A phenylalanine at the very end of the target chain was the landmark of this site, lying beside a loop that carries an aspartate. The target was an HTH LytTR-type domain-containing protein from Cytophagales, possibly a single domain of it, and the binder was a 125-residue nanobody. All structures and binding effects described here were model predictions, and experiments might show otherwise.

Target sequence: MNHFSLSQHPGVHIGAHTRVQITEIVYCEGDRNYTHVHFVRRPKLTLSVTMRVLHERLGEQGFLRISRSAVVNLDYIAHYDSRQVILRNGLALPIARRRRKQVQSALESIF

Starting nanobody: EVQLVESGGGLVQPGGSLRLSCAASGFDFELYVIAWFRQAPGKEREGVSGIRALGGKTYYADSVKGRFTISSDNAKNTVYLQMNSLRPEDTAVYYCARQARVSRLNLDLSNYGYWGKGTLVTVSS

Folding the sequences together gives this model.
Amino acid sequence: MNHFSLSQHPGVHIGAHTRVQITEIVYCEGDRNYTHVHFVRRPKLTLSVTMRVLHERLGEQGFLRISRSAVVNLDYIAHYDSRQVILRNGLALPIARRRRKQVQSALESIF
Amino acid sequence: EVQLVESGGGLVQPGGSLRLSCAASGFDFELYVIAWFRQAPGKEREGVSGIRALGGKTYYADSVKGRFTISSDNAKNTVYLQMNSLRPEDTAVYYCARQARVSRLNLDLSNYGYWGKGTLVTVSS
Repeated sequence: MNHFSLSQHPGVHIGAHTRVQITEIVYCEGDRNYTHVHFVRRPKLTLSVTMRVLHERLGEQGFLRISRSAVVNLDYIAHYDSRQVILRNGLALPIARRRRKQVQSALESIF
Repeated sequence: EVQLVESGGGLVQPGGSLRLSCAASGFDFELYVIAWFRQAPGKEREGVSGIRALGGKTYYADSVKGRFTISSDNAKNTVYLQMNSLRPEDTAVYYCARQARVSRLNLDLSNYGYWGKGTLVTVSS
């Protein structure tokens, strides 16, 4: 019997004295000076931080910015093409036109 | 939750072949890299081969290129490792593992968070 299991992370501090597990996050939505964090099984959380700051807190691996207003958790992608990402809950999020080459290159390097 | 069950190990003579299977459940099978690692007695666990069914990318350690082939059957949620031209140095416990997060395919042990119990492969005269 030999196990090589990762311990569950204690969560990531995202603001408002809140720590969450990365696996709970579906995507983040930008709204001017606020960022909405959308979760699998709990109400969304609104933070007074920019998308850039939040993305840095979440870490480079596992999250991809696809537009000015959207950062997606790669674990939650069901499908993608050059114009959009479709999440496992059925939500389709557009990829910004000026980001399409960059986003496509990133997705192709992973998938 | 996440489960990975290996089978197909056994005793084989040098030059022989074996096919390992890894039955997966509890996650989106196509999305995550599933890989084989192996550990010989007294040695560190090392990556052998990996596949992501979505997109079909595969990767092989140099020591097994040309001899081993990884594949998947998405309908059965199963990954296979066909091992040909086996050598005594291939003797090890072979583990199936799933990447902890969706990220670039690699055989870096630290990127794998879910493991099977392993299946023993012995290559001996």

Numbering runs sequentially along each chain, without an antibody scheme. Binder L31, R52, L54, K57 and V102 surrounded the terminal phenylalanine, target F111, while binder L31, Y32, R101 and V102 met the aspartate, target D75. Each step made substitutions in the parent sequence, meaning the best nanobody so far, and was compared with it.

The first step, G113E, replaced a CDR3 glycine that only grazed target S5 and L6. The modelled interaction was essentially unchanged, and the parent sequence was kept. The glutamate reached target H9 and formed a hydrogen bond, which apparently added little at this edge of the site.

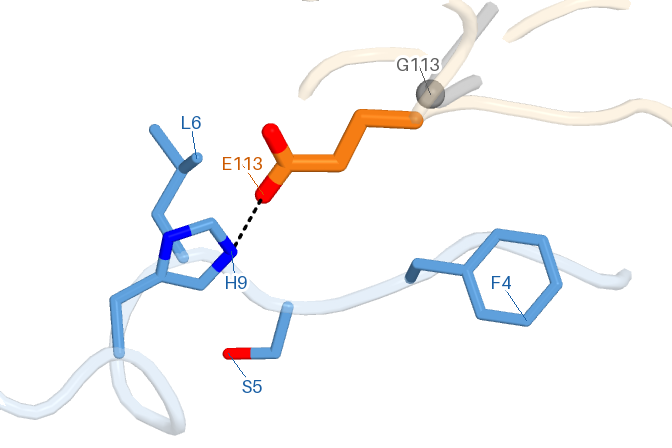
G113E is shown near target F4, S5, L6 and H9, with the old residue in gray, the new one in orange and target residues in blue. The close-ups each come from a single predicted structure, whose polar contacts are dashed; the description keeps to bonds found in a majority of the models.

Y32E replaced the CDR1 tyrosine that rested against target D75. The modelled interface deteriorated sharply, and the substitution was dropped. The variant could not be placed reliably, plausibly because it removed an aromatic ring and brought a negative charge toward the aspartate.

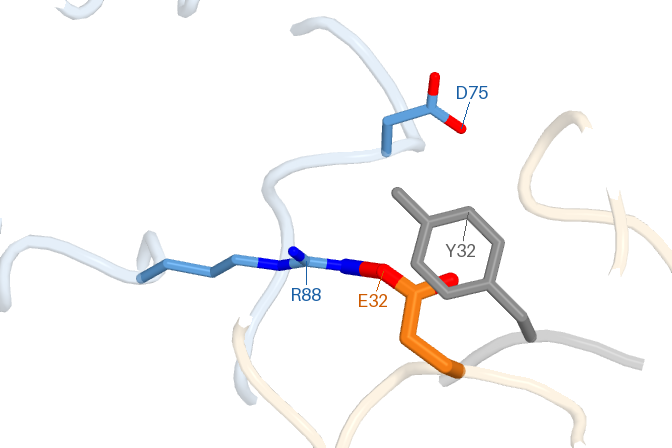
Y32E is shown with target D75 and R88.

L31K changed the neighbouring leucine, which touched target D75 and F111. The modelled interaction became weaker. The lysine kept those contacts and hydrogen-bonded to the backbone of target D75 and I77, but its positive charge lay near target R88. Binder Y32 also lost contact with target D75, and binder K57 lost its hydrogen bond to target S109. Repulsion and these losses may have outweighed the gains, and the leucine was retained.

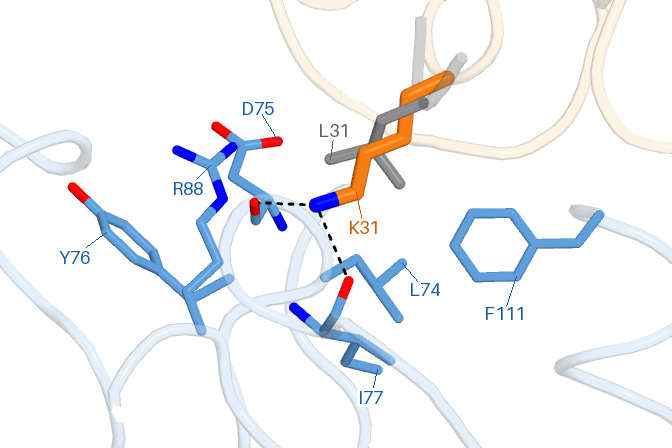
L31K is shown with target D75, I77, R88 and F111.

The next step combined R52D with G113Q. The CDR2 arginine had hydrogen-bonded to the backbone of target I110 and lain against I110 and F111, whereas the glycine made little contact. The modelled interface deteriorated greatly, leaving no dependable binding geometry, and neither change was kept. A short acidic side chain could hardly replace an arginine as a hydrogen-bond donor, although the two effects were not separated.

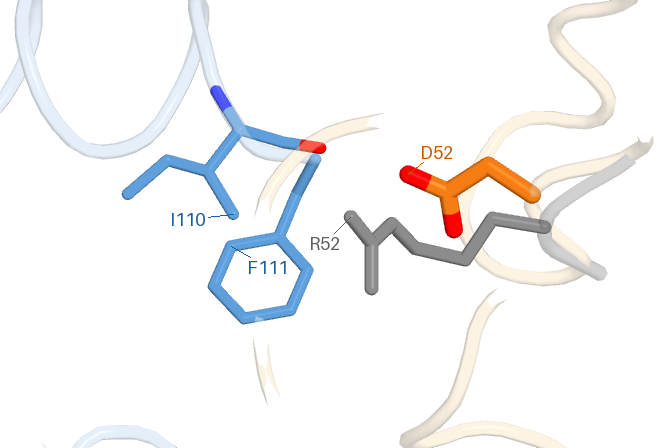
R52D is shown near target I110 and F111, with the variant overlaid on the parent's pose.

L54A shortened a CDR2 leucine in contact with target F111. A weaker modelled interaction resulted, so the parent sequence stood. The variant's position was uncertain, but alanine was probably too small to cover the aromatic ring.

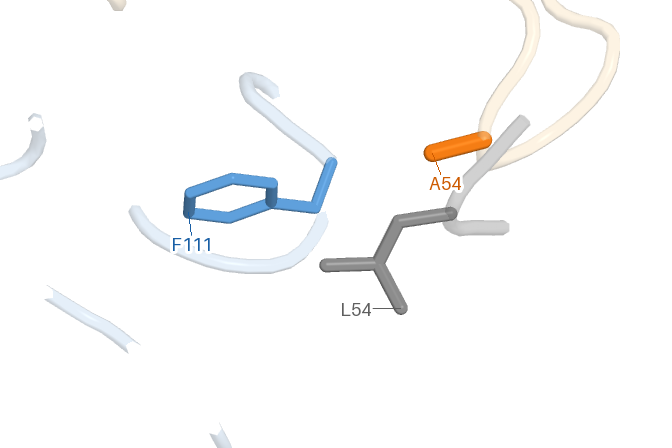
L54A is shown beside target F111.

R52L was then paired with S103Y, altering the arginine at target I110 and F111 and a CDR3 serine that brushed target Q61 and I110. The modelled interaction became much weaker, and the pair was discarded. No reliable complex emerged. Loss of the arginine's hydrogen bond, crowding by the tyrosine, or both could have been responsible.

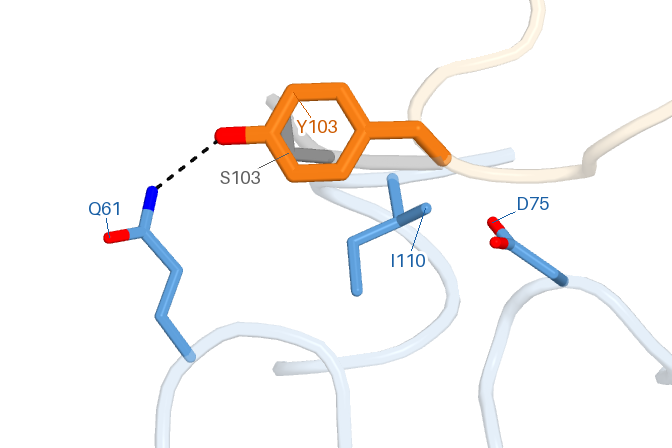
S103Y is shown with target Q61, D75 and I110.

L54F and V102I together enlarged two side chains touching target F111. The CDR3 valine also contacted target L74 and D75, and its backbone hydrogen-bonded to D75. This step made the modelled interface far worse and was not carried forward. With no trustworthy structure, crowding around the target's phenylalanine was only a possibility, and either substitution might have caused it.

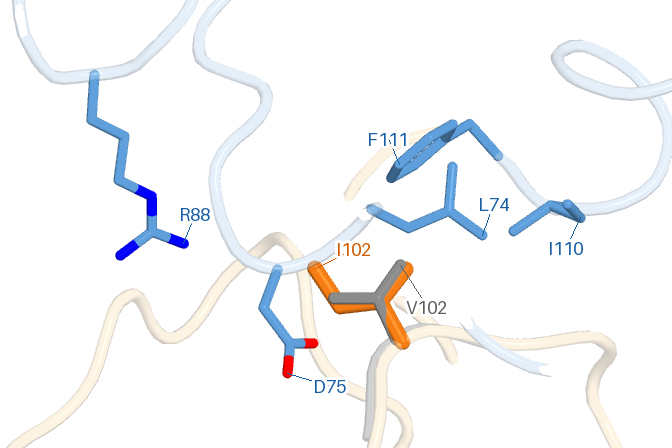
V102I is shown with target L74, D75, I110 and F111.

L54Q exchanged the leucine against target F111 for a polar residue of comparable size. The modelled interaction weakened, and the parent sequence was retained. The glutamine only skimmed the ring, suggesting that the position needed nonpolar surface as well as reach.

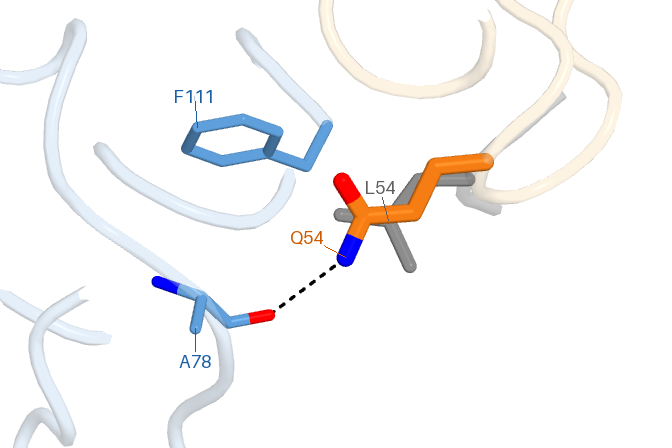
L54Q is shown with target A78 and F111.

V102I was next combined with R104S. The valine sat against target L74, D75 and F111, while the CDR3 arginine lightly touched target S109 and I110. A large deterioration of the modelled interface followed, with no credible placement, and both were set aside. The two variants containing V102I had fared alike, hinting that even one extra carbon fitted poorly, though it was never tested alone.

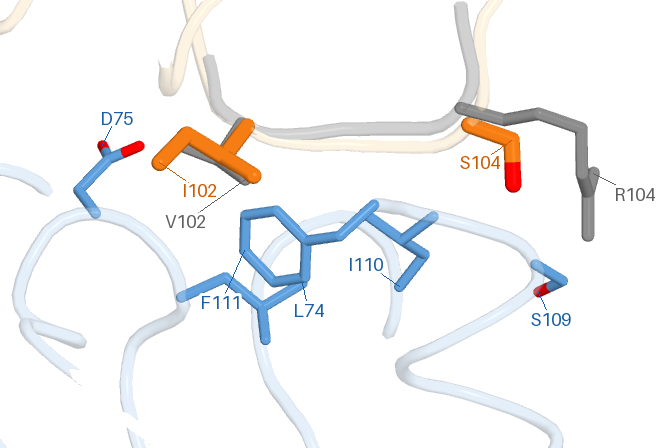
V102I and R104S are shown with target L74, D75, S109, I110 and F111.

V102Y, made on its own, put an aromatic ring in place of the same valine between target L74, D75 and F111. The modelled interaction was far weaker, and the valine stayed. The binder no longer settled convincingly on the target, most likely because the space was too tight for tyrosine.

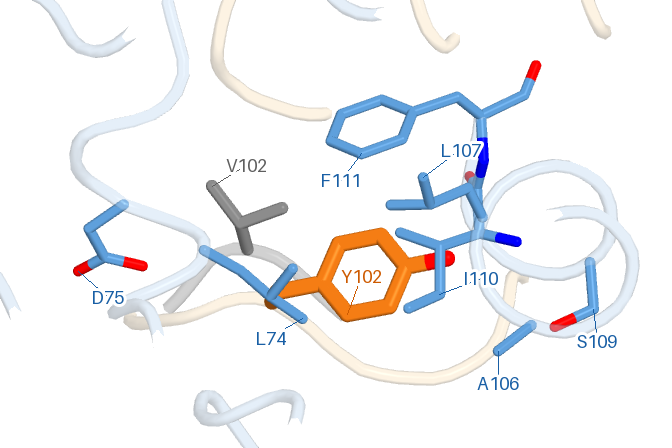
V102Y is shown near target L74, D75, I110 and F111, with the variant overlaid on the parent's pose.

R101H and V102M changed that valine and the CDR3 arginine before it. The arginine had formed a salt bridge with target D75 and hydrogen bonds to target N73 and the backbone of G62. The modelled interface deteriorated severely, and the pair was rejected. The binding geometry was unresolved. Histidine, shorter and mostly neutral, was unlikely to sustain that network, and the longer methionine may also have interfered.

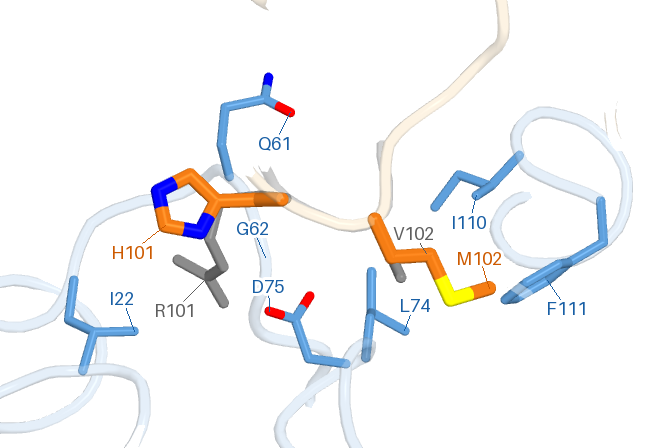
R101H and V102M are shown near target G62, L74, D75 and F111, with the variant overlaid on the parent's pose.

K57T came with V102F, another replacement of the valine at target L74, D75 and F111. The CDR2 lysine had hydrogen-bonded to the backbone of target E108 and S109 and touched F111. The modelled interaction weakened greatly, so the parent sequence remained. No placement could be trusted. The bulky ring recalled V102Y, leaving the cost of shortening the lysine unknown.

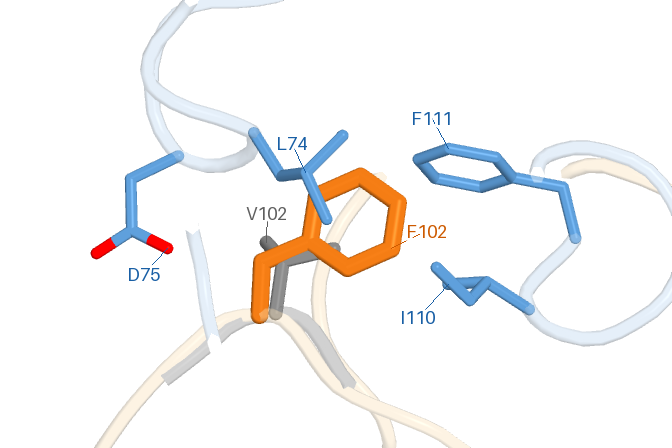
V102F is shown near target L74, D75, I110 and F111, with the variant overlaid on the parent's pose.

R52K and G113Y replaced the arginine at target I110 and F111 and the glycine near target S5 and L6. Here the modelled interface became much worse, without a well-defined complex, and neither change was adopted. Preserving the positive charge was insufficient in this pairing. The arginine's flat guanidinium group may have mattered, or the tyrosine may have been too large.

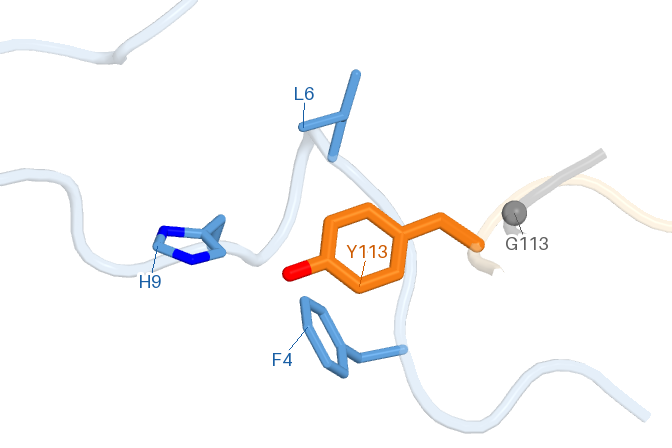
G113Y is shown with target F4, L6 and H9.

Y32F and V33A were made together in CDR1, where the tyrosine touched target D75 and the valine had no consistent target contact. The modelled interface improved, and this variant became the parent sequence. Phenylalanine kept the contact with target D75, alanine made none, and binder R52 stopped resting against target I110. These contacts did not explain the gain, which could not be assigned to either substitution.

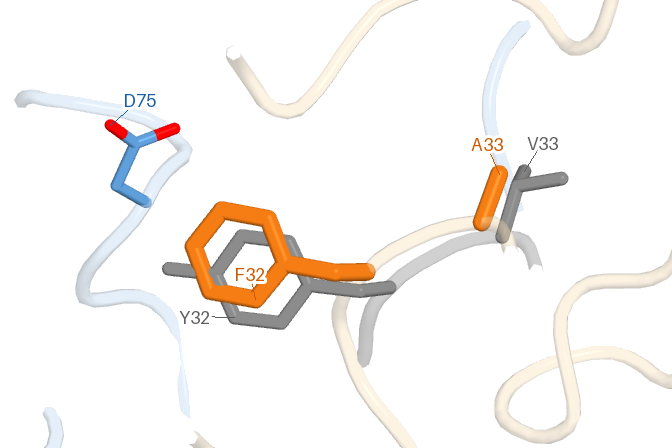
Y32F and V33A are shown with target D75.

G26V added a side chain at a CDR1 position without lasting contact with the target. The modelled interaction stayed about the same, and the glycine was kept. Valine also failed to engage the target, consistent with a position outside the interface.

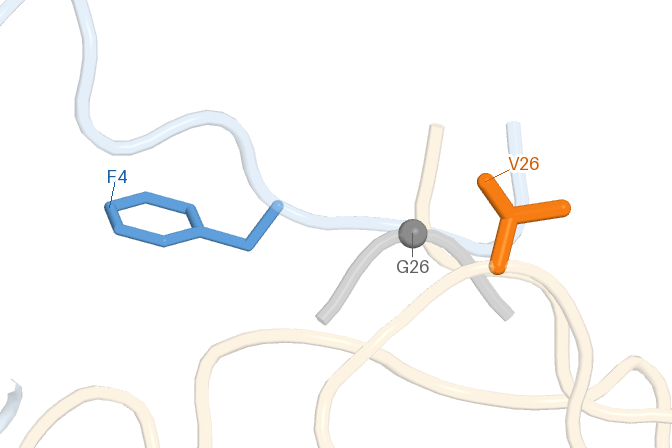
G26V is shown with target F4.

L54M returned to the leucine against target F111. The modelled interaction grew stronger, and the methionine joined the parent sequence. It touched the same target residue, so no new partner accounted for the gain. Its flexible, nonpolar chain may have fitted the ring better than leucine while supplying the hydrophobic surface that alanine and glutamine lacked.

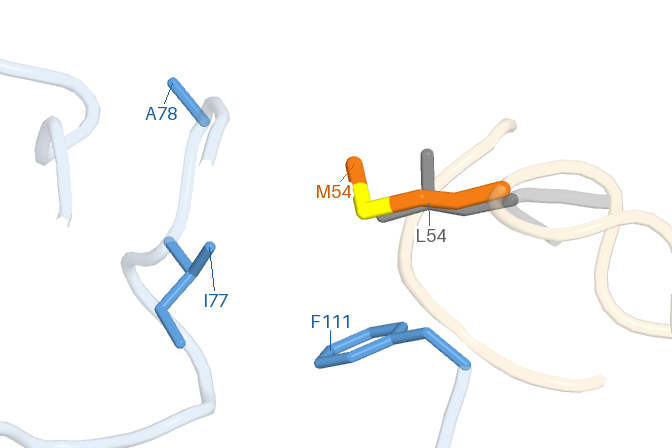
L54M is shown with target I77, A78 and F111.

S103T added a methyl group to the CDR3 serine, which by then only grazed target I110. This improved the modelled interface and was carried forward. The threonine rested against target Q61, and binder K57 gained contact with target S109. The modest increase in size probably filled a small gap.

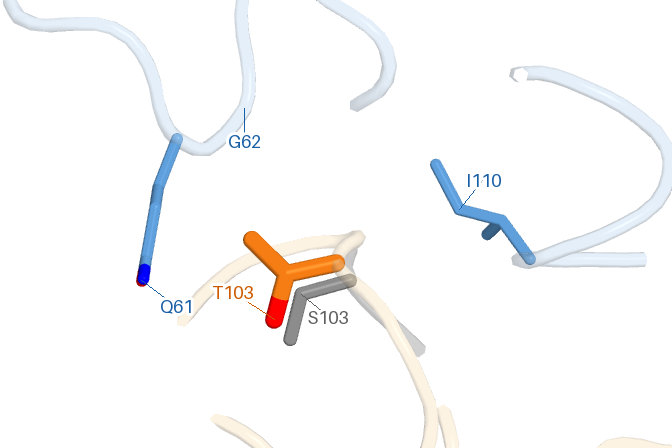
S103T is shown with target Q61, G62 and I110.

D28V and R101I replaced two charged residues. In the current parent sequence, the CDR1 aspartate formed a salt bridge with target R88, while the arginine bridged to target D75, hydrogen-bonded to G62 and N73, and touched I22. The modelled interaction became far weaker, and both were discarded. The variant had no reliable position on the target. Neither hydrocarbon side chain could supply the lost polar bonds, though their separate costs were unknown.

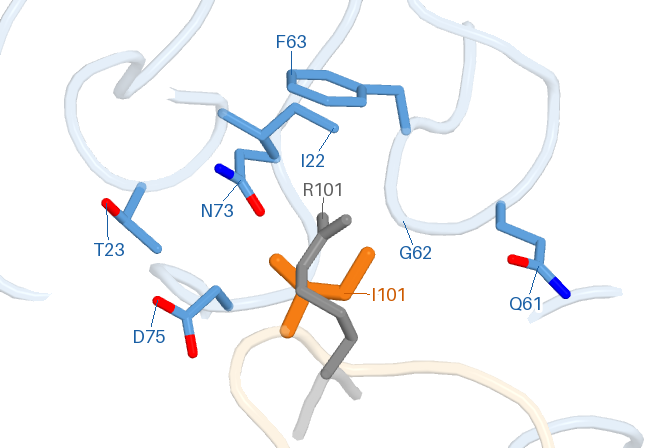
R101I is shown with target I22, G62, N73 and D75.

N106T altered a CDR3 asparagine that had no persistent target contact. The modelled interface neither improved nor deteriorated appreciably, and the parent sequence was kept. Threonine likewise made no steady contact, which probably explained the lack of effect.

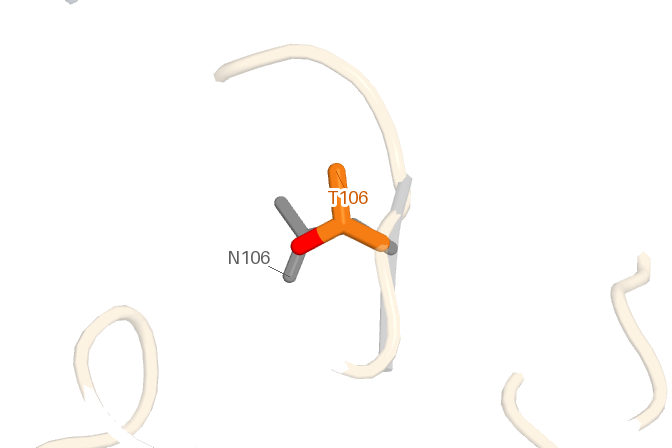
N106T is shown, with no target residue close enough to be drawn.

The best design overall carried Y32F, V33A, L54M and S103T. Its modelled interaction was much stronger than that of the starting nanobody, and its interface was predicted with confidence.

Final nanobody: EVQLVESGGGLVQPGGSLRLSCAASGFDFELFAIAWFRQAPGKEREGVSGIRAMGGKTYYADSVKGRFTISSDNAKNTVYLQMNSLRPEDTAVYYCARQARVTRLNLDLSNYGYWGKGTLVTVSS

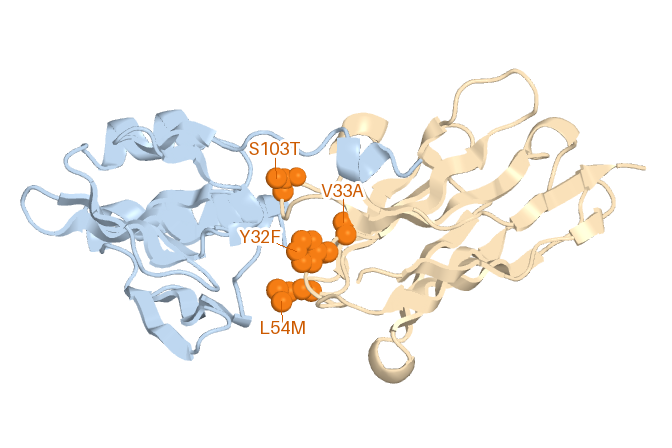
The whole final complex is shown with the target in pale blue, the binder in pale orange and the side chains that differ from the start as orange spheres.

The predictions favored a binder that enclosed target F111 with well-fitted nonpolar side chains: leucine at 31, methionine at 54 and a compact valine at 102. Around target D75, they favored an aromatic ring at binder position 32, best as phenylalanine accompanied by A33, and arginine at 101 to form the salt bridge and reach target G62 and N73. A small threonine at 103 suited target Q61. Binder R52, K57 and R104 made hydrogen bonds to the target's last helix, and binder D28 paired with target R88. These charged residues, like R101, were only ever replaced alongside another substitution, so the case for keeping each was indirect.

The predictions argued against lysine at binder position 31 near target R88, glutamate at 32 near target D75, and alanine or glutamine at 54. Every variant with a larger residue at 102 also fared much worse, although only tyrosine was tested alone. Single changes at 26, 106 and 113 made little difference. Overall, the predictions favored keeping the charged contacts and making small, mostly nonpolar adjustments around them.